A phenylalanine sits among leucines and alanines on a helix of the IrrE N-terminal-like domain-containing protein from Burkholderiales, forming a greasy surface with arginines nearby. That surface was the target for a 71-residue minibinder with three helices. Every structure and effect described here was predicted, and no binding measurements were involved.

Target sequence: MKPDHRESNSLEERGRTRRIEHLANNFAAGLLMPARALEQLIDKRHITDTGHLAGVAGELRVAPVALAWRLFNMGWIDEGTRDALRQERARAPISSIPKRFSPSFVSLLHRAIDRGRLSARKAAKVMGMSLPQLTDLFAEHSLAAPFEL

Starting binder: QWSIEYIYVAREPVRPIVILLLVTGDYEKVKKEIKEHIEKVKNNKKLSKEEKEHIISTLEQFLKEIEKEEQ

In silico complex, binder last:
Amino acid sequence: MKPDHRESNSLEERGRTRRIEHLANNFAAGLLMPARALEQLIDKRHITDTGHLAGVAGELRVAPVALAWRLFNMGWIDEGTRDALRQERARAPISSIPKRFSPSFVSLLHRAIDRGRLSARKAAKVMGMSLPQLTDLFAEHSLAAPFEL
Amino acid sequence: QWSIEYIYVAREPVRPIVILLLVTGDYEKVKKEIKEHIEKVKNNKKLSKEEKEHIISTLEQFLKEIEKEEQ
């Protein structure tokens, strides 16, 4: 028989996890797609034109699906326009913009793996990286990978 | 017009740090990372005043939300 207390804590942790992930996504959306930039780039006369909106997503270097949710959550488009925009093809390569990782973030990630709080496989999944790529990231910051390939 | 530097700062991996909070439970480290990022933005000579104000206000709001979840 499983302890009821243990199951209750797991459900509460999953609920908290989902709330924090939601907050993180909203935070990222606000930074990547500022309302002020959207006001400048979107022609309101064409707010339901998914081709226009996909072009705006390209200007901001985000996937059309990210813009779709952003605009829907802001109340600028309805569900039908959101769903149509989600199906649009990316108009600019998102991966063409190099990413920078702060030394503090890389150190936190390394420490979490090294101390066993996070598996290397899960870390790679969170980062959207392969294990060799994660090893390269650590090497760029003068850290030996805390795992074996 | 949003600069190249803003794009780099906006794509800084603050969101993955918060996800790491979900896995590790290290609220103090995450709050420290957010505060350090705010200071880096304040000192970034390539960002306009408007860009700095937007990033800082967004990060400060996010810090408040993290503090609420800490309870």

The phenylalanine is the target's F27. The binder's third helix lay along it, while the first reached across to the target's F101 and F105. Each mutant carried replacements in the binder and was compared with the parent sequence, meaning the best design up to that point.

The mutant with R11→M and Y27→Q was predicted to bind far worse. In the first helix, R11 had touched the target's L32 and R61 and hydrogen-bonded to the R61 backbone; in the second, Y27 had hydrogen-bonded to the target's R16. Methionine cannot donate a side-chain hydrogen bond and glutamine has less reach than tyrosine, but the mutant could not be placed reliably enough to tell which mattered.

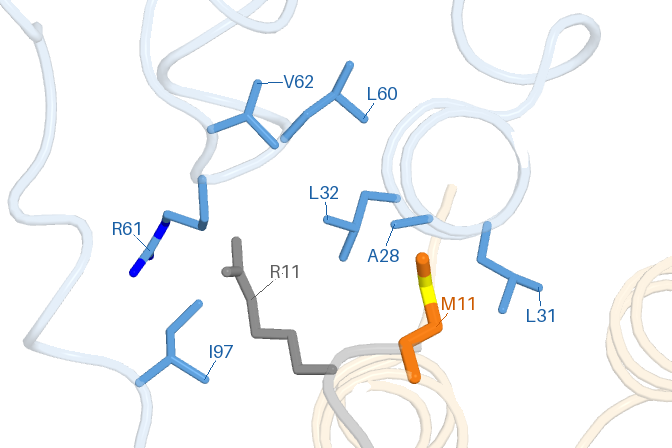
R11→M laid onto the parent's pose near target L32, L60 and R61, with the old side chain gray, the new one orange and target residues blue. The close-ups each come from a single predicted structure, whose polar contacts are dashed; the text goes by what most predictions agree on, which may be fewer bonds.

Combining I17→Q with E69→G also made predicted binding far worse, leaving no trustworthy model of the complex. I17, in the first helix, had rested against the target's F105. E69, at the end of the third, had touched target I20 and formed a salt bridge with R19. Glutamine makes a greasy contact polar, while glycine removes the charge and can loosen a helix.

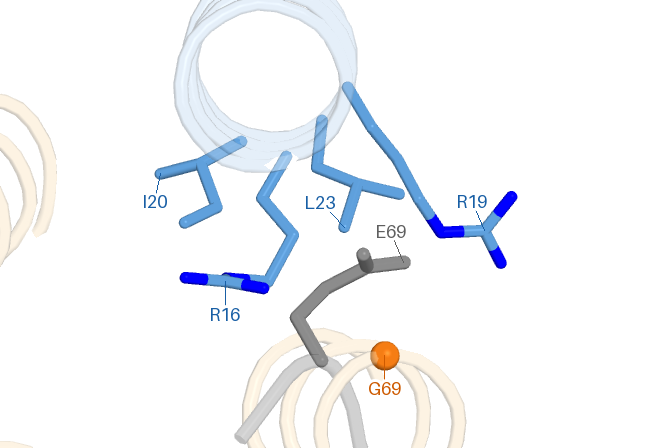
E69→G beside target R16, R19, I20 and L23.

A10→E with E33→Y was predicted to bind worse. The glutamate kept alanine's contact with target L31, probably an uncomfortable neighbor for a charge. In the second helix, the tyrosine found no lasting partner where E33 had touched target S104. The binder's H54 also lost its hydrogen bond to the backbone of target G30.

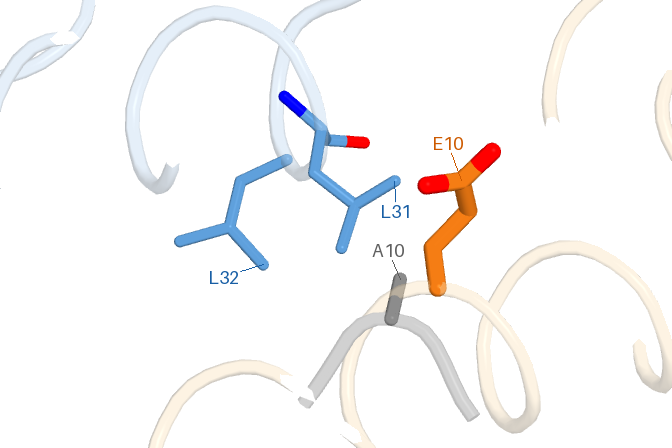
A10→E next to target L31 and L32.

Predicted binding was likewise worse with D26→E and F62→V. D26, in a loop, had only grazed target L108, and glutamate made no consistent contact. F62, in the third helix, had spanned the target's L23, A24 and F27, whereas valine reached only F27. That reduced coverage seemed the likelier cause.

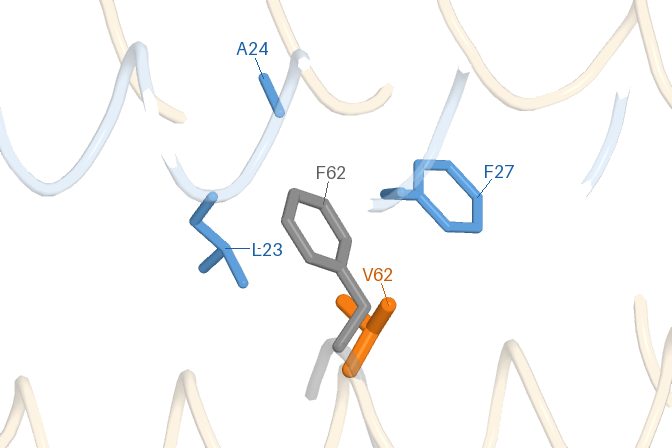
F62→V with target L23, A24 and F27.

On its own, I19→V was predicted to bind worse. This first-helix isoleucine had leaned on target V126, and the valine met F105 instead. Valine is just one carbon smaller, which suggested that the fit here depended on length as well as greasiness.

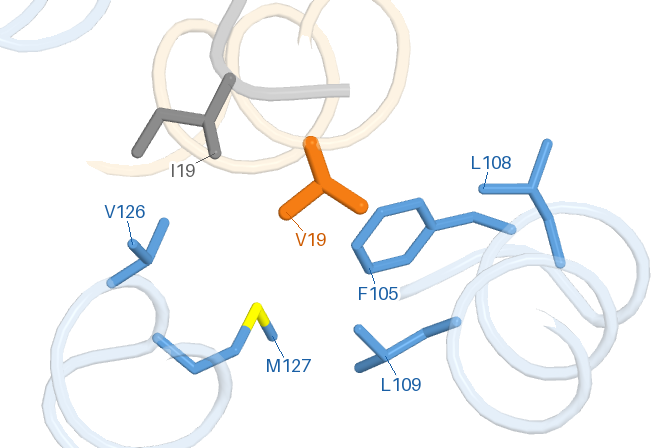
I19→V among target F105, L108, V126 and M127, with the old binder laid onto the new pose.

Another single replacement, A10→Y, gave worse predicted binding and an uncertain position on the target. Alanine had fitted against the target's L31, where a large ring may have lacked room. Glutamate is also bigger than alanine, so both mutants at this position were consistent with a tight space.

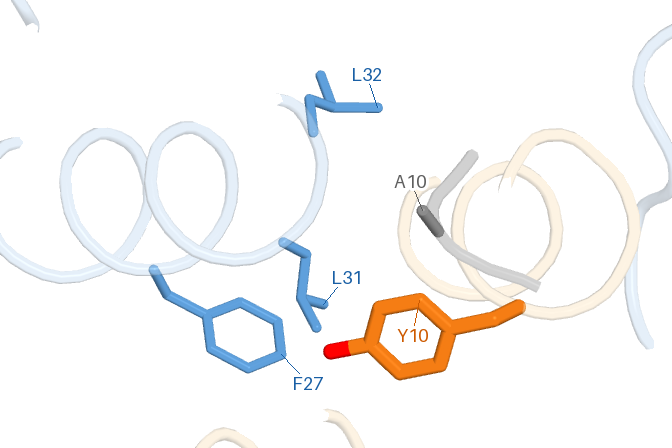
A10→Y laid onto the parent's pose near target F27, L31 and L32.

The mutant carrying F62→M and E65→G was predicted to bind worse, and its placement was unreliable too. Both third-helix residues had touched target L23. Methionine is hydrophobic but lacks phenylalanine's flat, rigid face, and glycine offers no side chain, so either could have weakened that patch.

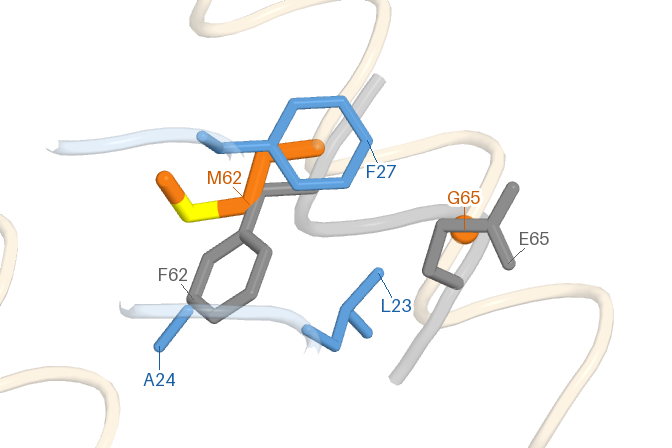
F62→M and E65→G beside target L23, A24 and F27.

With K29→Y, the binder was predicted to bind worse. The second-helix lysine had touched target L108 while sitting close to the like charge of R111. Tyrosine kept the L108 contact, removed the repulsion and hydrogen-bonded to R111. Those changes looked favorable, so the contacts did not explain the result.

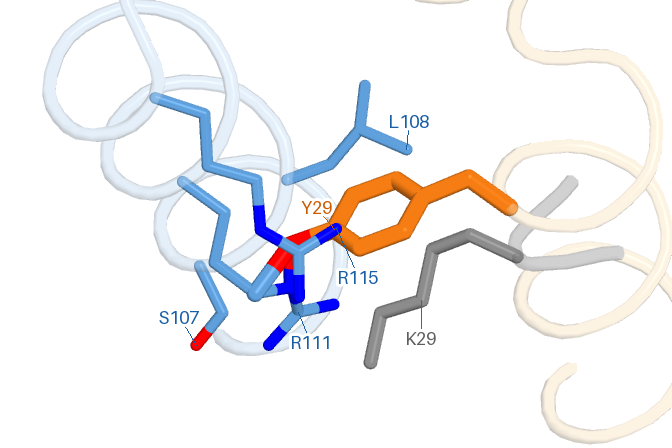
K29→Y near target S107, L108, R111 and R115.

Far worse binding was predicted for L20→Q together with F62→E, which yielded no dependable complex. L20, in the first helix, had nestled against the target's L108 and L109, and F62 had covered the patch around target F27. Both replacements offered polar groups to hydrophobic surfaces, where shedding water would probably be costly.

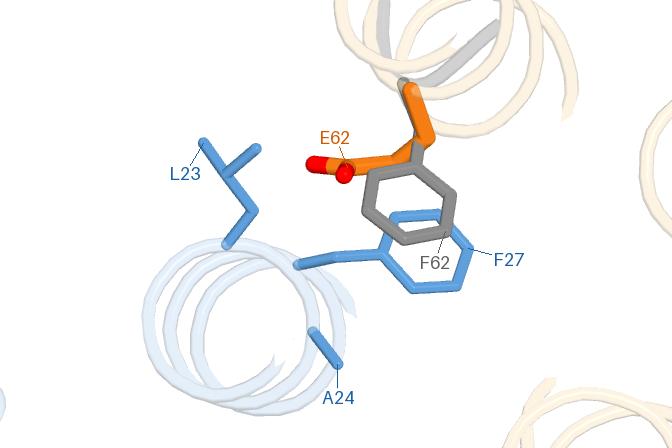
F62→E laid onto the parent's pose over target L23, A24 and F27.

R11→Q alone was predicted to bind better. Glutamine preserved the contact with target L32 and the hydrogen bond to the R61 backbone, and added one to the backbone of L60. A neutral amide may have suited this spot because it could bond to the main chain, as methionine could not, without bringing a positive charge near target R61. Elsewhere, the binder's V14 gained target L32 and its Y27 gained I20. This mutant became the parent sequence.

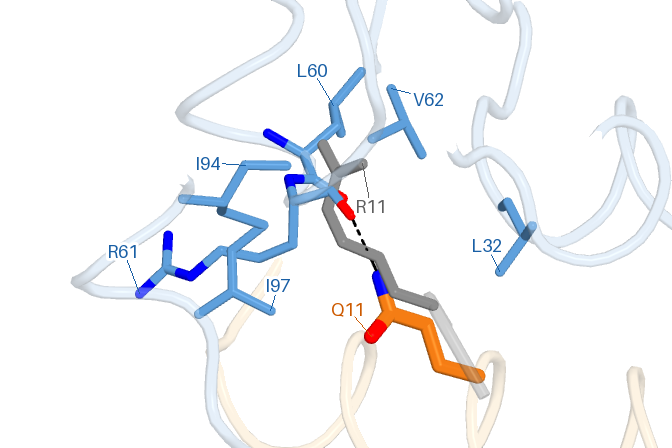
R11→Q beside target L32, L60 and R61.

Against that parent, V18→L with L22→I was predicted to bind worse. In the first helix, leucine kept V18's contact with target A24 and added V126, but isoleucine only skimmed target E21, which L22 had pressed against. The binder's E69 also lost target I20. Shape may have mattered here, since both positions stayed hydrophobic.

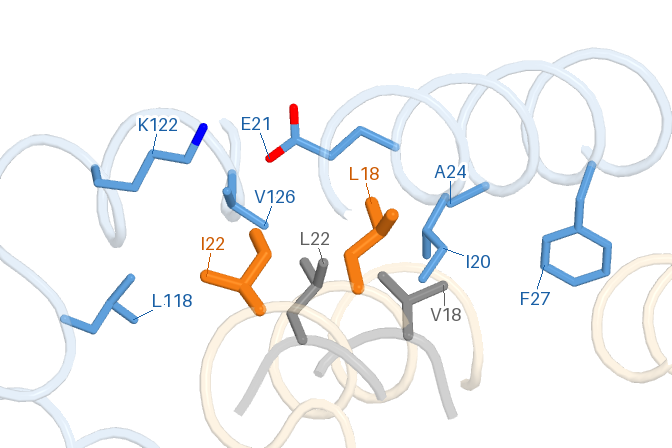
V18→L and L22→I among target E21, A24, L118 and V126.

Pairing P16→K with H54→Y led to better predicted binding. Lysine touched target F105, as proline had, and may have been easier to accommodate in the first helix. In the third, tyrosine retained histidine's P34 contact and its hydrogen bond to the G30 backbone, while its larger ring also lay against the target's G30 and L31. The binder's Q11 and E12 gained target F101 as well. Neither replacement was tested alone, and both joined the parent sequence.

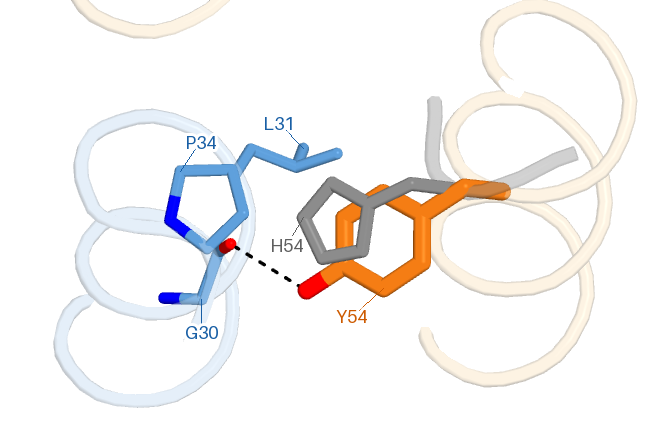
H54→Y against target G30, L31 and P34.

The mutant with L21→K and E69→R was predicted to bind far worse. In the first helix, lysine kept L21's contact with target I20 and added E21. Arginine at 69, however, lost the salt bridge to target R19 and hardly touched it. Putting like charges together was a plausible cause, though the lysine could have contributed.

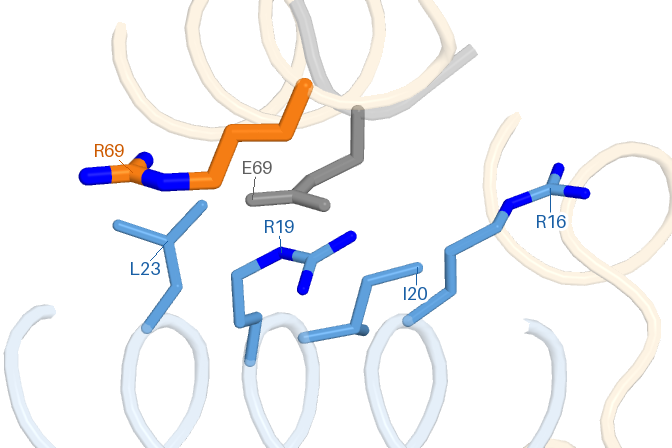
E69→R near target R16, R19, I20 and L23.

For L21→H with F62→I, predicted binding was also far worse. Histidine touched the target's R16 and T17 as well as I20, but isoleucine held only F27, giving up L23 and A24 just as valine had. The binder's V23 also came away from target R117 and L118.

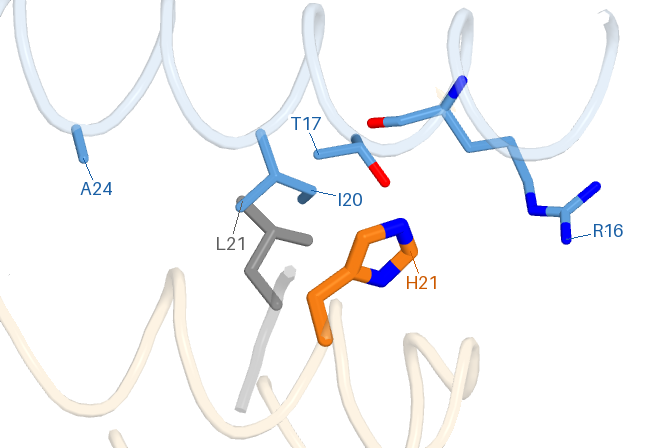
L21→H beside target R16, T17, I20 and A24.

I7→W and F62→Y together were predicted to bind worse. Early in the first helix, tryptophan met target A37 and L60 in place of isoleucine's I97. Tyrosine touched the target's N26 and F27 but left L23 and A24, perhaps because its hydroxyl favored a more polar setting. Keeping an aromatic ring had not preserved the original fit.

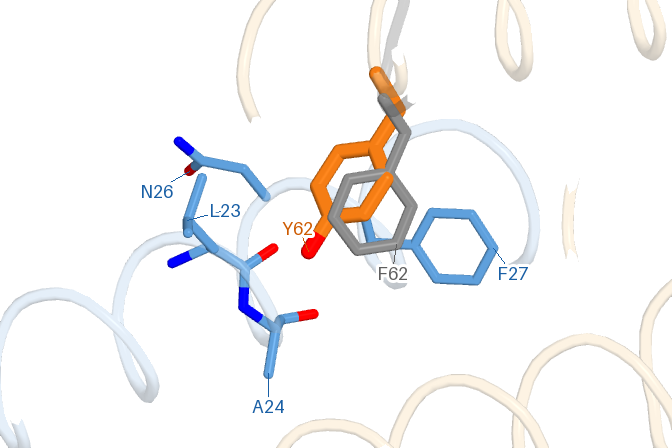
F62→Y with target L23, A24, N26 and F27.

The binder was predicted to bind better with Y6→H and R15→P, both in the first helix. Histidine kept only target P34, dropping tyrosine's contact and backbone hydrogen bond with L31. Proline kept only target M127, giving up arginine's F101 contact and its hydrogen bonds to the backbone of R61, V126 and M127. These losses did not explain the improvement, although the helix may have settled differently: the binder's Y8, A10 and V14 gained target I97, L31 and F27, respectively. Both replacements were carried forward.

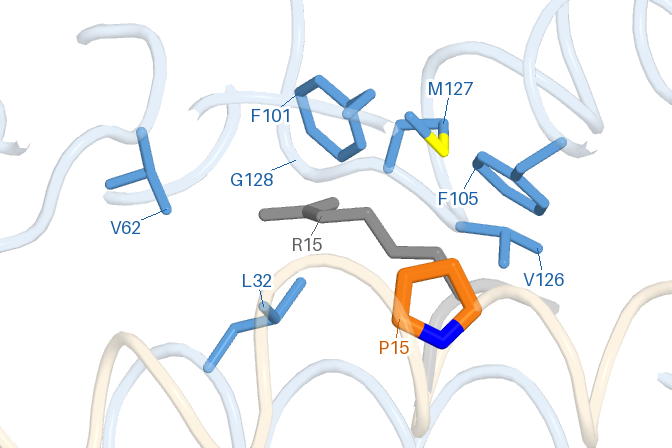
R15→P near target F101, F105, V126 and M127.

A mutant combining I7→K and E50→W was predicted to bind far worse. I7, by then resting against target L60 and R61, gave way to a lysine that hydrogen-bonded to the L60 backbone and touched I97. In the third helix, tryptophan still touched target R36 but could not form E50's salt bridge. The lost charge pair and the new positive charge near target R61 were both possible causes.

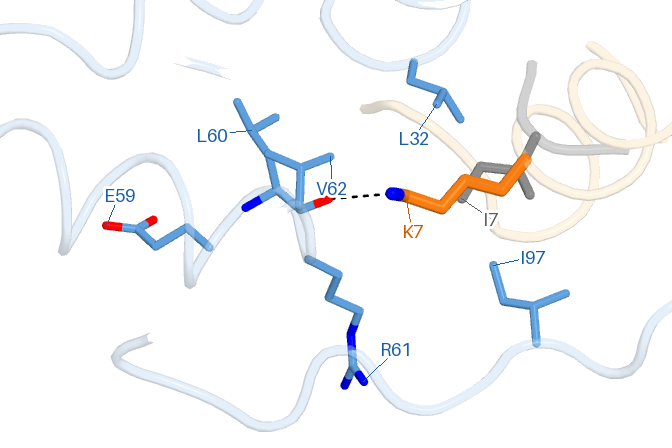
I7→K among target E59, L60, R61 and I97.

The best design overall carried Y6→H, R11→Q, R15→P, P16→K and H54→Y. It had a confidently modelled interface and was predicted to bind far better than the starting binder.

Final binder: QWSIEHIYVAQEPVPKIVILLLVTGDYEKVKKEIKEHIEKVKNNKKLSKEEKEYIISTLEQFLKEIEKEEQ

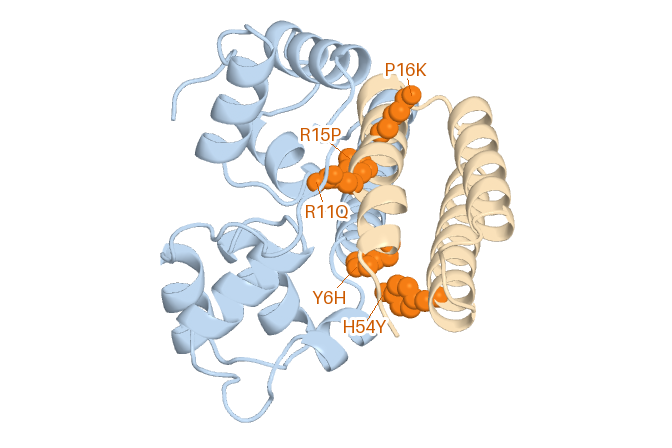
The final complex, with the target pale blue, the binder pale orange and side chains that differ from the start as orange spheres.

For this target, the predictions favored close hydrophobic coverage from L23 through F27 to L31 and P34. On the binder, that meant phenylalanine at 62, a small alanine at 10, and V14, I55, T58 and L59 around the target's F27 and L31. Every mutant that replaced F62 fared worse, though each carried a second replacement. Isoleucine was preferred to valine at binder position 19, near target F105 and L118. Y54, H6, P15 and K16 belonged to the favored design, but each had been tested only as half of a pair.

Around that core, the predictions favored a neutral hydrogen-bonding side chain at binder position 11, and retaining glutamates at 50 and 69 opposite the target's R36 and R19. They argued against bulk at position 10, polar groups on the hydrophobic patches and positive charges facing the target's arginines. As K29→Y showed, extra contacts alone did not guarantee better predicted binding.